# Mutating an antibody Fv against a cystatin domain-containing protein

The target was a cystatin domain-containing protein from Protostomia, and the binder was an antibody Fv with a heavy chain (HC) and a light chain (LC). Everything below is computed: the structures are modelled, the outcomes are a model's estimates of binding, and nothing was measured. Residues are numbered sequentially along each chain shown, not by an antibody scheme.

Target sequence: MSAIGGTGAMKEATDEIQMICKSVKDAVESKLNKTFSEFQATSFKSQVVAGVNYFIKVHVGAGEHLHLRVYKPLPGQGELSLHSVQEGKTGADEIMFF

Starting design, the first reference: VH: EVQLVESGGGLVQPGGSLRLSCAASGFTFSNYDMSWVRQAPGKGLEWVSLINADGSGTYYADSVKGRFTISRDNSKNTLYLQMNSLRAEDTAVYYCARDGMFDSDHDGAVWGQGTLVTVSS VL: DIQMTQSPSSLSASVGDRVTITCQASQDVDFFVNWYQQKPGKAPKLLIYDSDDLETGVPSRFSGSGSGTDFTFTISSLQPEDIATYYCQQLLYLPRTFGQGTKVEIK

The predicted pose of the binder on its target:
């Protein structure tokens, strides 16, 4: 059960997370060969590395969600990059490491 | 259960070398950046070095840069710290640590129990 | 390098007291701050991660708060087993810098 420790790290999307999503939207659409009229971050988890890996749940309409993995380098060390995308998620699907 | 077990510490003279190892288990080692952190006797905690999950990047505190080399073998779930040109101020307990946590990984140790390195003539 | 200024350096309190320790970062570190407990002769133990998230198995009397530059760690009711040195650490920048520690003692 996810309530057995370690599950309190999920956070509601912030303005910063929305901006991260905006910056990688084109890359997501290219990777999936799709266009999204709705692309709204709802929640996220993070993993500190040399930089930060963000795992973001994005609502794309009709209850369909994506989970994105986005790398943000250390300040001054480069630009955000999309690492990977998981399709076919619901709002209830837990963000897992991928 | 996540475990990190350091080994390889000991007594060494100034200018000598030691190689520390950290055996990892209970998690997917190759998914995590790993760090070494040290603590001199009676002092606070000092970050020493970090290596990326895939080994592609290494980072060092200024105090050890050029003398220490961090490495990893993901096939053996092992992290290493090669310490050369050791100085008295390198005397410390050295801890192996996962550098970042994902929420599903908060089920065990973040740090090992440490291995003591003593640099003394 | 990001400095983490921890306050106070030491404190002495009675069992049952509320204890508050602060940590100030020299630059914005978002929520990427951990709090550790270290008992004499032992490895540090993670208590709070990402500023306010409680690590597995840590008693609920421990809590954290803050974002940006100002962070607070609280023990709501000090217990005898809480005698330890407590450290904050920022994780957004390299080097990962620690506060200097706060030694907590029982009166």
């Amino acid at each position: 059960m996810s309530a057995i420790g370690g599950t309190g790290a999920m956070k509601e999307a912030t303005d910063e997370i929305q901006m991260i999503c905006k910056s990688v939207k084109d890359a997501v659409e290219s990777k999936l060969n799709k266009t999204f009229s709705e692309f709204q971050a709802t929640s996220f988890k993070s993993q500190v590395v040399a930089g930060v890996n963000y795992f973001i749940k994005v609502h794309v309409g009709a209850g369909e969600h994506l989970h994105l993995r986005v790398y943000k380098p250390l300040p001054g060390q480069g630009e955000l990059s999309l690492h990977s995308v998981q399709e076919g998620k619901t709002g209830a699907d837990e963000i897992m490491f991928f | 259960e996540v475990q990190l077990v350091e080994s390889g510490g000991g007594l060494v003279q100034p200018g000598g070398s030691l190689r520390l190892s950290c055996a990892a288990s209970g998690f997917t080692f190759s998914n995590y950046d790993m760090s070494w952190v040290r603590q001199a006797p009676g002092k606070g905690l000092e970050w020493v070095s970090l290596i990326n999950a895939d080994g592609s990047g290494t980072y060092y505190a200024d105090s050890v840069k050029g003398r220490f080399t961090i490495s990893r073998d993901n096939s053996k779930n092992t992290l290493y710290l090669q310490m050369n040109s050791l100085r008295a101020e390198d005397t410390a307990v050295y801890y192996c640590a996962r550098d970042g946590m994902f929420d599903s990984d908060h089920d065990g140790a973040v740090w090992g129990q440490g291995t003591l390195v003593t640099v003394s003539s | 390098d990001i400095q983490m200024t921890q306050s106070p350096s030491s404190l002495s309190a009675s069992v049952g007291d509320r204890v508050t320790i602060t940590c100030q970062a020299s630059q914005d570190v978002d929520f990427f701050v951990n709090w550790y407990q270290q008992k004499p002769g032992k490895a540090p133990k993670l208590l709070i991660y990402d500023s306010d998230d409680l690590e597995t198995g840590v008693p609920s009397r421990f809590s954290g708060s803050g974002s940006g530059t100002d962070f607070t760690f609280t023990i709501s009711s000090l217990q005898p087993e809480d005698i330890a040195t407590y450290y904050c650490q920022q994780l957004l920048y390299l080097p990962r810098t620690f506060g200097q520690g706060t030694k907590v003692e029982i009166k």

The site posed a mixed chemical problem. Greasy target residues (Val48, Val49, Val52, Phe55, Met96, Phe97) lay close to the positive charges of Lys11 and Lys45, with the negative charges of Glu16 and Glu94 nearby. A binder had to cover the hydrophobic surface, answer the lysines, and satisfy exposed backbone without crowding the acids. In the starting model, HC Phe102 covered the patch around Phe55, Met96 and Phe97, HC Asp103 paired with Lys45, and LC Asp52 and Asp53 paired with Lys11.

## HC D99S and LC L91T

Against the target, the HC D99S, LC L91T variant was predicted to perform far worse than the reference. Both residues sat in third CDR loops. HC Asp99 made only marginal contact with target Val48, while LC Leu91 packed against that same valine. The model could not place the variant reliably, so its new contacts are unknown. Exchanging leucine for the smaller, more polar threonine may have weakened the hydrophobic contact, but the two mutations were not separated. The reference stayed as it was.

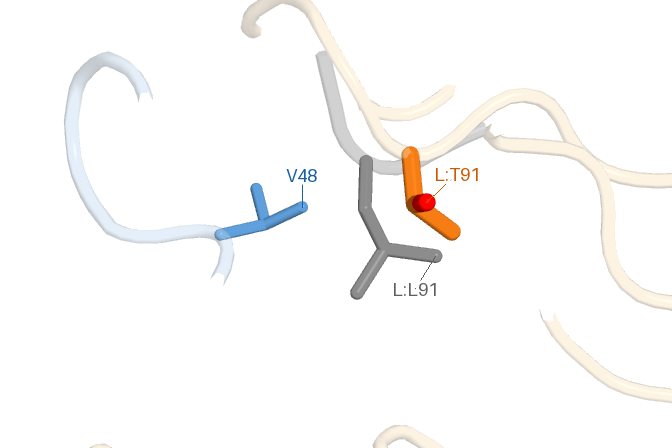
LC L91T beside target Val48, with the old side chain in gray, the new one in orange and the target's residues in blue. In every panel, a dashed line is a polar contact in that particular model; the text counts only contacts that most of the models share.

## HC Y59N, HC F102Y and LC D53T

Introduced into the reference, HC Y59N, HC F102Y and LC D53T produced a large predicted loss in binding. HC Tyr59, in CDR-H2, had packed on target Ala50. HC Phe102, in CDR-H3, had covered Lys45, Phe55, Met96 and Phe97. LC Asp53, in CDR-L2, had formed a salt bridge with Lys11. No trustworthy placement emerged for the variant. Threonine carries no charge to pair with a lysine, and asparagine lacks an aromatic ring, so several contacts were plausibly weakened together. The reference was kept.

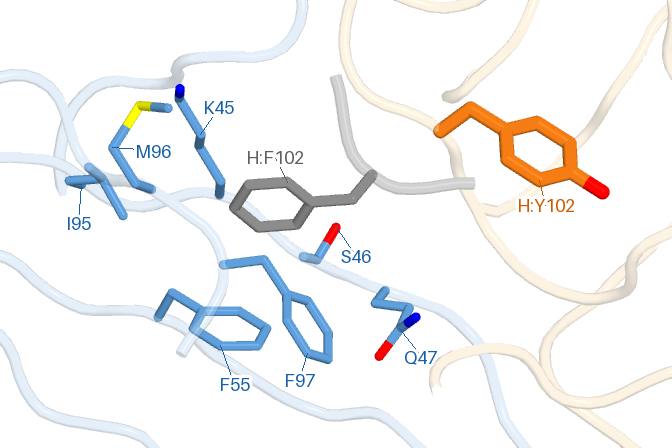
HC F102Y laid onto the earlier design's pose, near target Lys45, Phe55, Met96 and Phe97.

## HC L50Q and HC D103S

For this binder, HC L50Q with HC D103S was predicted to hinder binding. HC Leu50, in CDR-H2, had no steady target contact, and neither did its glutamine replacement. HC Asp103, in CDR-H3, had packed on Ala9 and Lys45 and paired with Lys45, though it also sat near the like charge of Glu94. Serine hydrogen-bonded with target Ser46 instead, through both backbone and side chain. The pose shifted: LC Tyr93 gained packing on Leu74, while HC Tyr59 and LC Leu94 left Ala50 and LC Leu91 left Val48. The new hydrogen bonds probably did not repay the lost charge pair and packing. The reference did not change.

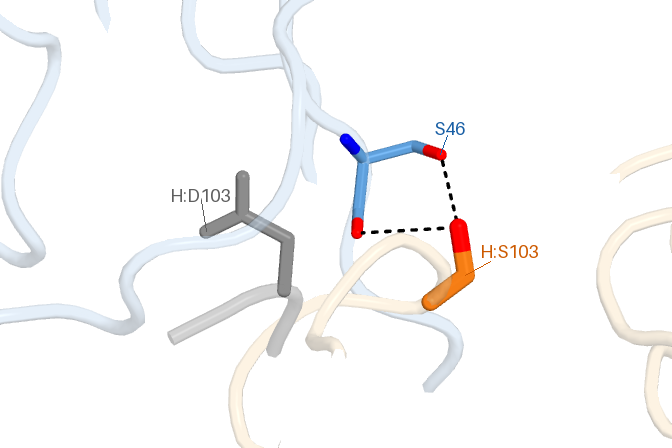
HC D103S near target Ser46, with the old binder laid onto the new pose.

## HC G100V, LC F32R and LC L91F

Were the binder to take on HC G100V, LC F32R and LC L91F, the expected result would be a severe loss of binding. HC Gly100, in CDR-H3, had lightly touched target Gln47 and Val48. LC Phe32, in CDR-L1, had packed on Ser46, Val48 and Val52, and LC Leu91 on Val48. The variant had no dependable modelled pose. Placing a charged arginine where phenylalanine had met two valines is a likely contributor, though the other mutations could have mattered too. The reference carried on unchanged.

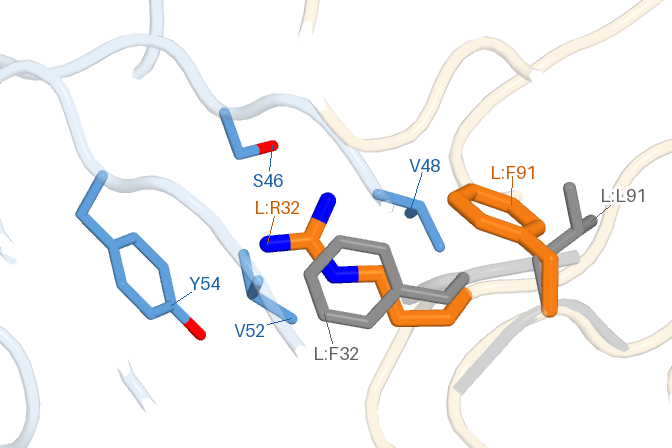
LC F32R and LC L91F laid onto the earlier design's pose, near target Ser46, Val48 and Val52.

## LC F31Y

Against the target, the LC F31Y variant was predicted to perform better than the reference. In CDR-L1, LC Phe31 had packed on target Lys11 and Phe44. Tyrosine kept the packing on Lys11, gave up that on Phe44, and added a hydrogen bond to Ser46. LC Asp50 also gained a salt bridge with Lys11. With only one mutation made, the gain belongs to it, and the likely reason is that tyrosine kept an aromatic ring while its hydroxyl offered polar contact. This variant became the reference.

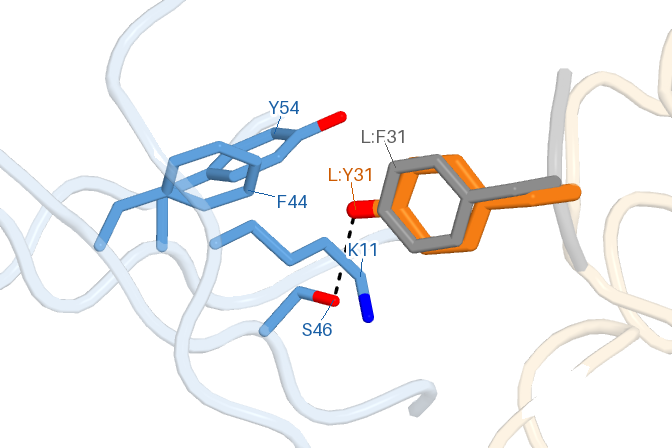
LC F31Y near target Lys11, Phe44 and Ser46.

## HC D33N, HC M101A and LC Y49L

Introduced into the new reference, HC D33N, HC M101A and LC Y49L produced a large predicted loss in binding. HC Asp33, in CDR-H1, had packed on target Val49 and hydrogen-bonded through its side chain to the backbone of Ala50. HC Met101, in CDR-H3, had made slight contact with Ser46, Gln47 and Val48, while LC Tyr49, a framework residue, had packed on Ala9. The model gave no reliable placement for the variant. Alanine is much smaller than methionine, which may have cost some contact, but the result cannot be assigned to any one mutation. The reference was retained.

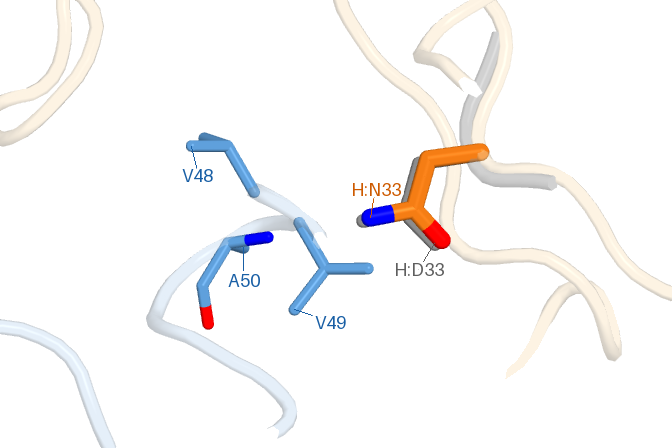
HC D33N laid onto the earlier design's pose, near target Val49 and Ala50.

## LC E55Q and LC L92Y

For this binder, LC E55Q with LC L92Y was predicted to help binding. LC Glu55, in CDR-L2, had no steady target contact, and glutamine made none either. LC Leu92, in CDR-L3, had only brushed Val52, Leu74 and Pro75; tyrosine packed on Pro75 and hydrogen-bonded to Lys72. Elsewhere, the salt bridge to Lys11 passed from LC Asp50 to LC Asp52, and HC Asp103 lost its packing on Ala9. Tyrosine's mix of ring and hydroxyl plausibly suited a proline beside a lysine, although the paired mutation leaves the credit unproven. The variant became the reference.

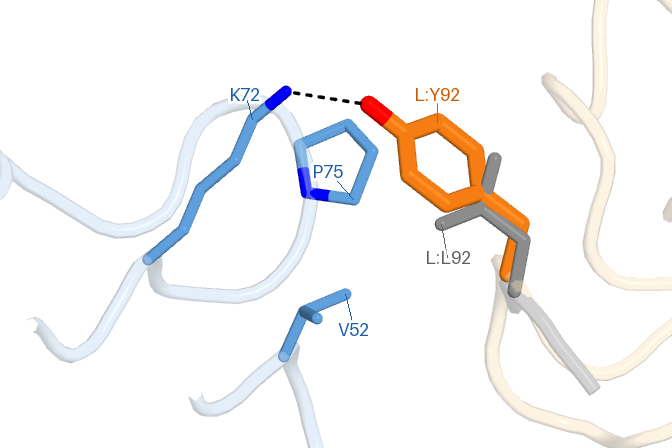
LC L92Y near target Val52, Lys72 and Pro75.

## HC M101Q, HC F102V and LC Y49I

Were the binder to take on HC M101Q, HC F102V and LC Y49I, the predicted result would be a large loss of binding. HC Gln101 gained packing on target Thr7 and Gly8 and side-chain hydrogen bonds to the backbone of Ser46 and Val48. HC Phe102, however, had covered Lys45, Gln47, Phe55, Met96 and Phe97, whereas valine met only Thr7, and weakly. LC Tyr49 had packed on Ala9; isoleucine just grazed Gly8. As the pose shifted, HC Tyr32 reached Gly5 and LC Leu94 reached Ala50, but HC Asp103 lost its salt bridge with Lys45 and HC Asn31 its backbone hydrogen bond to Gln47. The polar gains probably could not offset the lost aromatic cover and charge pairing. The reference remained in place.

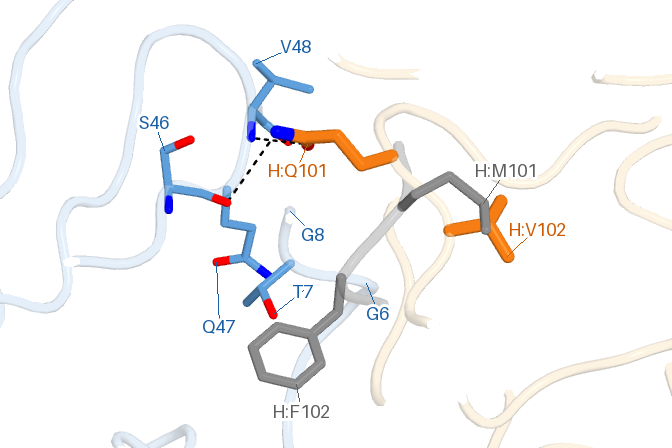
HC M101Q and HC F102V near target Thr7, Gly8, Ser46 and Val48, with the old binder laid onto the new pose.

## HC D33P, HC D99E and HC H106D

Against the target, the HC D33P, HC D99E, HC H106D variant was predicted to perform better than the reference. HC Pro33 kept the packing on target Val49 but lost the aspartate's hydrogen bond to the backbone of Ala50. HC Glu99 stayed in marginal contact with Val48, as HC Asp99 had been, and position 106, also in CDR-H3, had no steady contact before or after. The backbone of HC Gly100 gained hydrogen bonds with Gln47 and with the backbone of Val48, while LC Asp52 lost its salt bridge with Lys11. The added backbone pairing may have helped, but the contacts do not show which mutation was responsible. This variant became the reference.

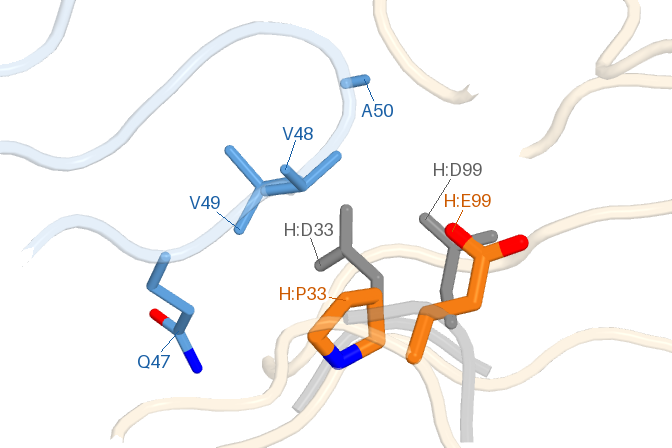
HC D33P and HC D99E near target Gln47, Val48, Val49 and Ala50.

## LC R96T

Introduced into the current reference, LC R96T produced a large predicted loss in binding. LC Arg96, in CDR-L3, had hydrogen-bonded through its side chain to the backbone of target Val49. The model lost confidence in where the threonine variant sat. Because this mutation was made alone, the loss can be assigned to it; threonine is polar but much shorter, and perhaps could not replace arginine's contact. The reference stood.

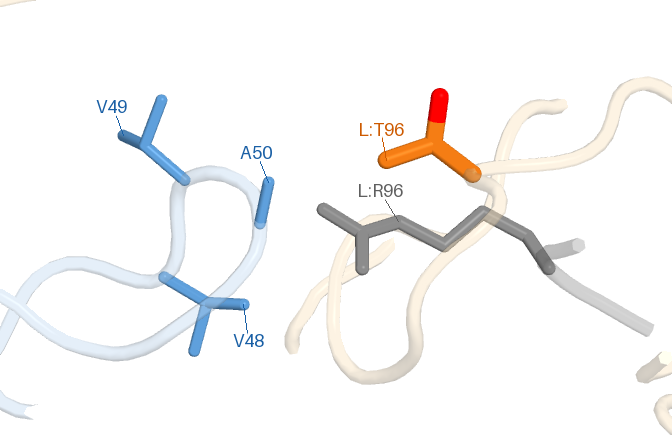
LC R96T near target Val48, Val49 and Ala50.

## HC F102S, HC D103V and LC Y31L

For this binder, HC F102S, HC D103V and LC Y31L together were predicted to hinder binding. HC Ser102 had no steady contact, but HC Val103 took over the packing on target Lys45, Phe55, Met96 and Phe97, and its backbone hydrogen-bonded to Lys45. HC Ser104 and LC Asp52 also gained contacts, with the backbone of Phe97 and with Lys11. Against that, the salt bridge from HC Asp103 to Lys45 disappeared, HC Gly100 lost its backbone hydrogen bonds, and LC Leu31 kept the packing on Lys11 without the hydrogen bond to Ser46. Valine could cover the patch but could not answer the lysine's charge, which may explain part of the loss. The reference was not replaced.

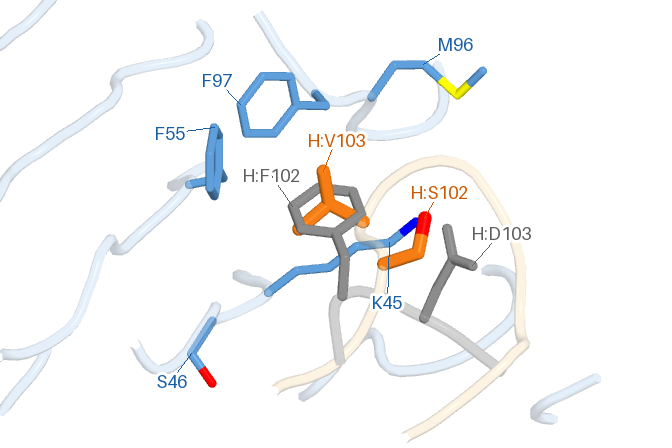
HC F102S and HC D103V near target Lys45, Phe55, Met96 and Phe97, with the old binder laid onto the new pose.

## LC D53Y

Were the binder to take on LC D53Y, the predicted result would be essentially no change in binding. LC Asp53 had formed a salt bridge with target Lys11. Tyrosine packed on Gly8, Ala9 and Lys11 instead, and its side chain hydrogen-bonded to the backbone of Gly8 and Met10. HC Ser104 also came to pack on Gly8. The new contacts plausibly balanced the lost charge pair. With no advantage shown, the reference kept LC Asp53.

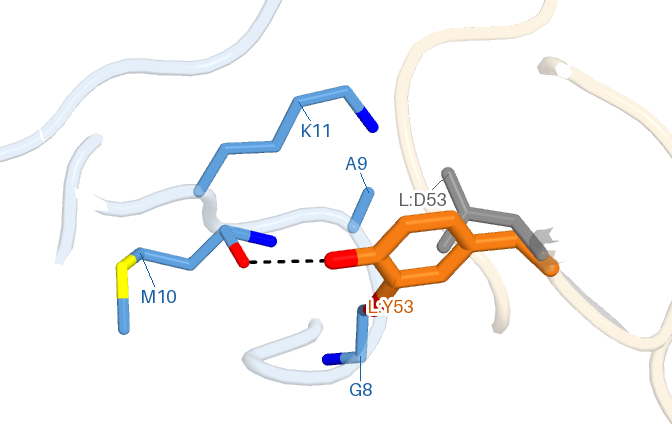
LC D53Y near target Gly8, Ala9, Met10 and Lys11.

## HC F102T and LC L91W

Against the target, the HC F102T, LC L91W variant was predicted to perform far worse than the reference. HC Phe102 had still been covering target Lys45, Phe55, Met96 and Phe97, while LC Leu91 now only skimmed Val48. The variant's pose could not be modelled with confidence. Threonine is smaller and more polar than phenylalanine, a poor match for a greasy patch, but the tryptophan may also have contributed. The reference was left alone.

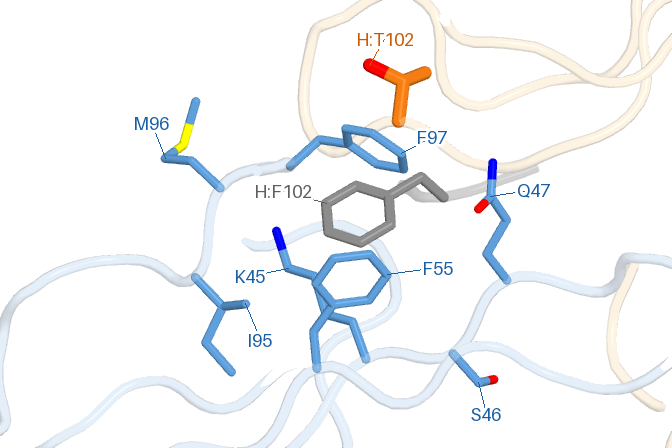
HC F102T laid onto the earlier design's pose, near target Lys45, Phe55, Met96 and Phe97.

## HC N31G, HC E99V and LC Y92I

Introduced into the reference, HC N31G, HC E99V and LC Y92I produced a large predicted loss in binding. HC Asn31, in CDR-H1, had packed on target Phe97 and hydrogen-bonded to Gln47 through its backbone; glycine held no steady contact. HC Val99 touched Val48 as lightly as HC Glu99 had. LC Tyr92 had packed on Val52 and Pro75 and hydrogen-bonded to Lys72, whereas isoleucine made only faint contact with Val52, Leu74 and Pro75. HC Phe102 gained packing on Ile95. Isoleucine's side chain cannot hydrogen-bond, so losing the Lys72 contact may have contributed. The reference stayed put.

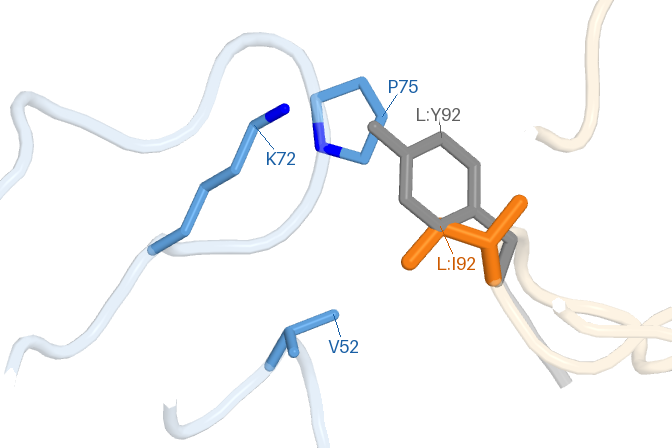
LC Y92I near target Val52, Lys72 and Pro75.

## LC Y49R

For this binder, LC Y49R was predicted to be roughly binding-neutral. LC Tyr49 had made only slight contact with target Ala9. Arginine's side chain hydrogen-bonded to the backbone of Ser46, while LC Asp53 lost its salt bridge with Lys11. One polar contact may simply have offset the other. The reference kept its tyrosine.

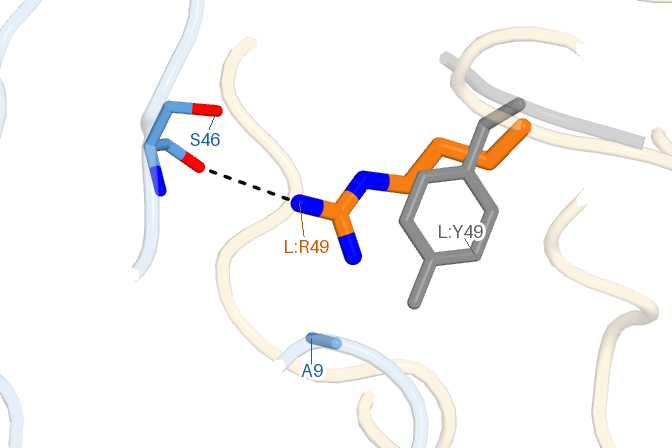
LC Y49R near target Ala9 and Ser46.

## The final reference

The best design overall was the variant that introduced HC D33P, HC D99E and HC H106D on top of LC F31Y, LC E55Q and LC L92Y. It was predicted to bind far better than the starting design, with a confidently modelled interface.

Final sequence: VH: EVQLVESGGGLVQPGGSLRLSCAASGFTFSNYPMSWVRQAPGKGLEWVSLINADGSGTYYADSVKGRFTISRDNSKNTLYLQMNSLRAEDTAVYYCAREGMFDSDDDGAVWGQGTLVTVSS VL: DIQMTQSPSSLSASVGDRVTITCQASQDVDYFVNWYQQKPGKAPKLLIYDSDDLQTGVPSRFSGSGSGTDFTFTISSLQPEDIATYYCQQLYYLPRTFGQGTKVEIK

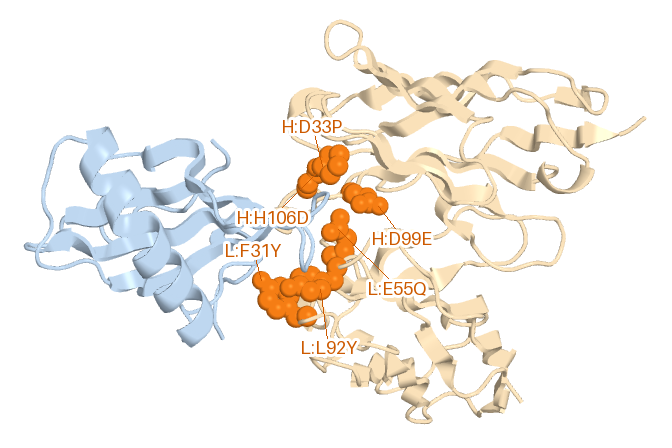
The whole final complex, with the target in pale blue, the binder in pale orange and the side chains that differ from the start as orange spheres.

## What this target wants from a binder

The predictions favor an aromatic side chain at HC 102 over the hydrophobic patch formed by Phe55, Met96 and Phe97. Valine, serine and threonine there all appeared in losing variants, as did tyrosine, but always with other mutations, so phenylalanine's advantage is likely rather than isolated. An acid at HC 103 suits Lys45 despite nearby Glu94; serine and valine accompanied losses, again in combination.

On the light chain, the clearest lessons come from single mutations: tyrosine over phenylalanine at 31, beside Lys11 and Ser46, and arginine over threonine at 96, which reaches the backbone of Val49. Tyrosine at 92 looks well suited to Pro75 and Lys72, though it was never tested alone. Phenylalanine at 32 meets Val48 and Val52, where a charged arginine looks risky.

Other positions are more forgiving. LC 53 accepted aspartate or tyrosine, and LC 49 accepted tyrosine or arginine, so neither the Lys11 salt bridge from LC Asp53 nor the tyrosine at 49 seems essential. Proline at HC 33 was compatible with a gain, so the hydrogen bond from HC Asp33 looks dispensable. Above all, the predictions favor keeping the greasy cover and the lysine-facing polar groups together, and avoiding small or polar replacements at the hydrophobic center, even when they bring new hydrogen bonds.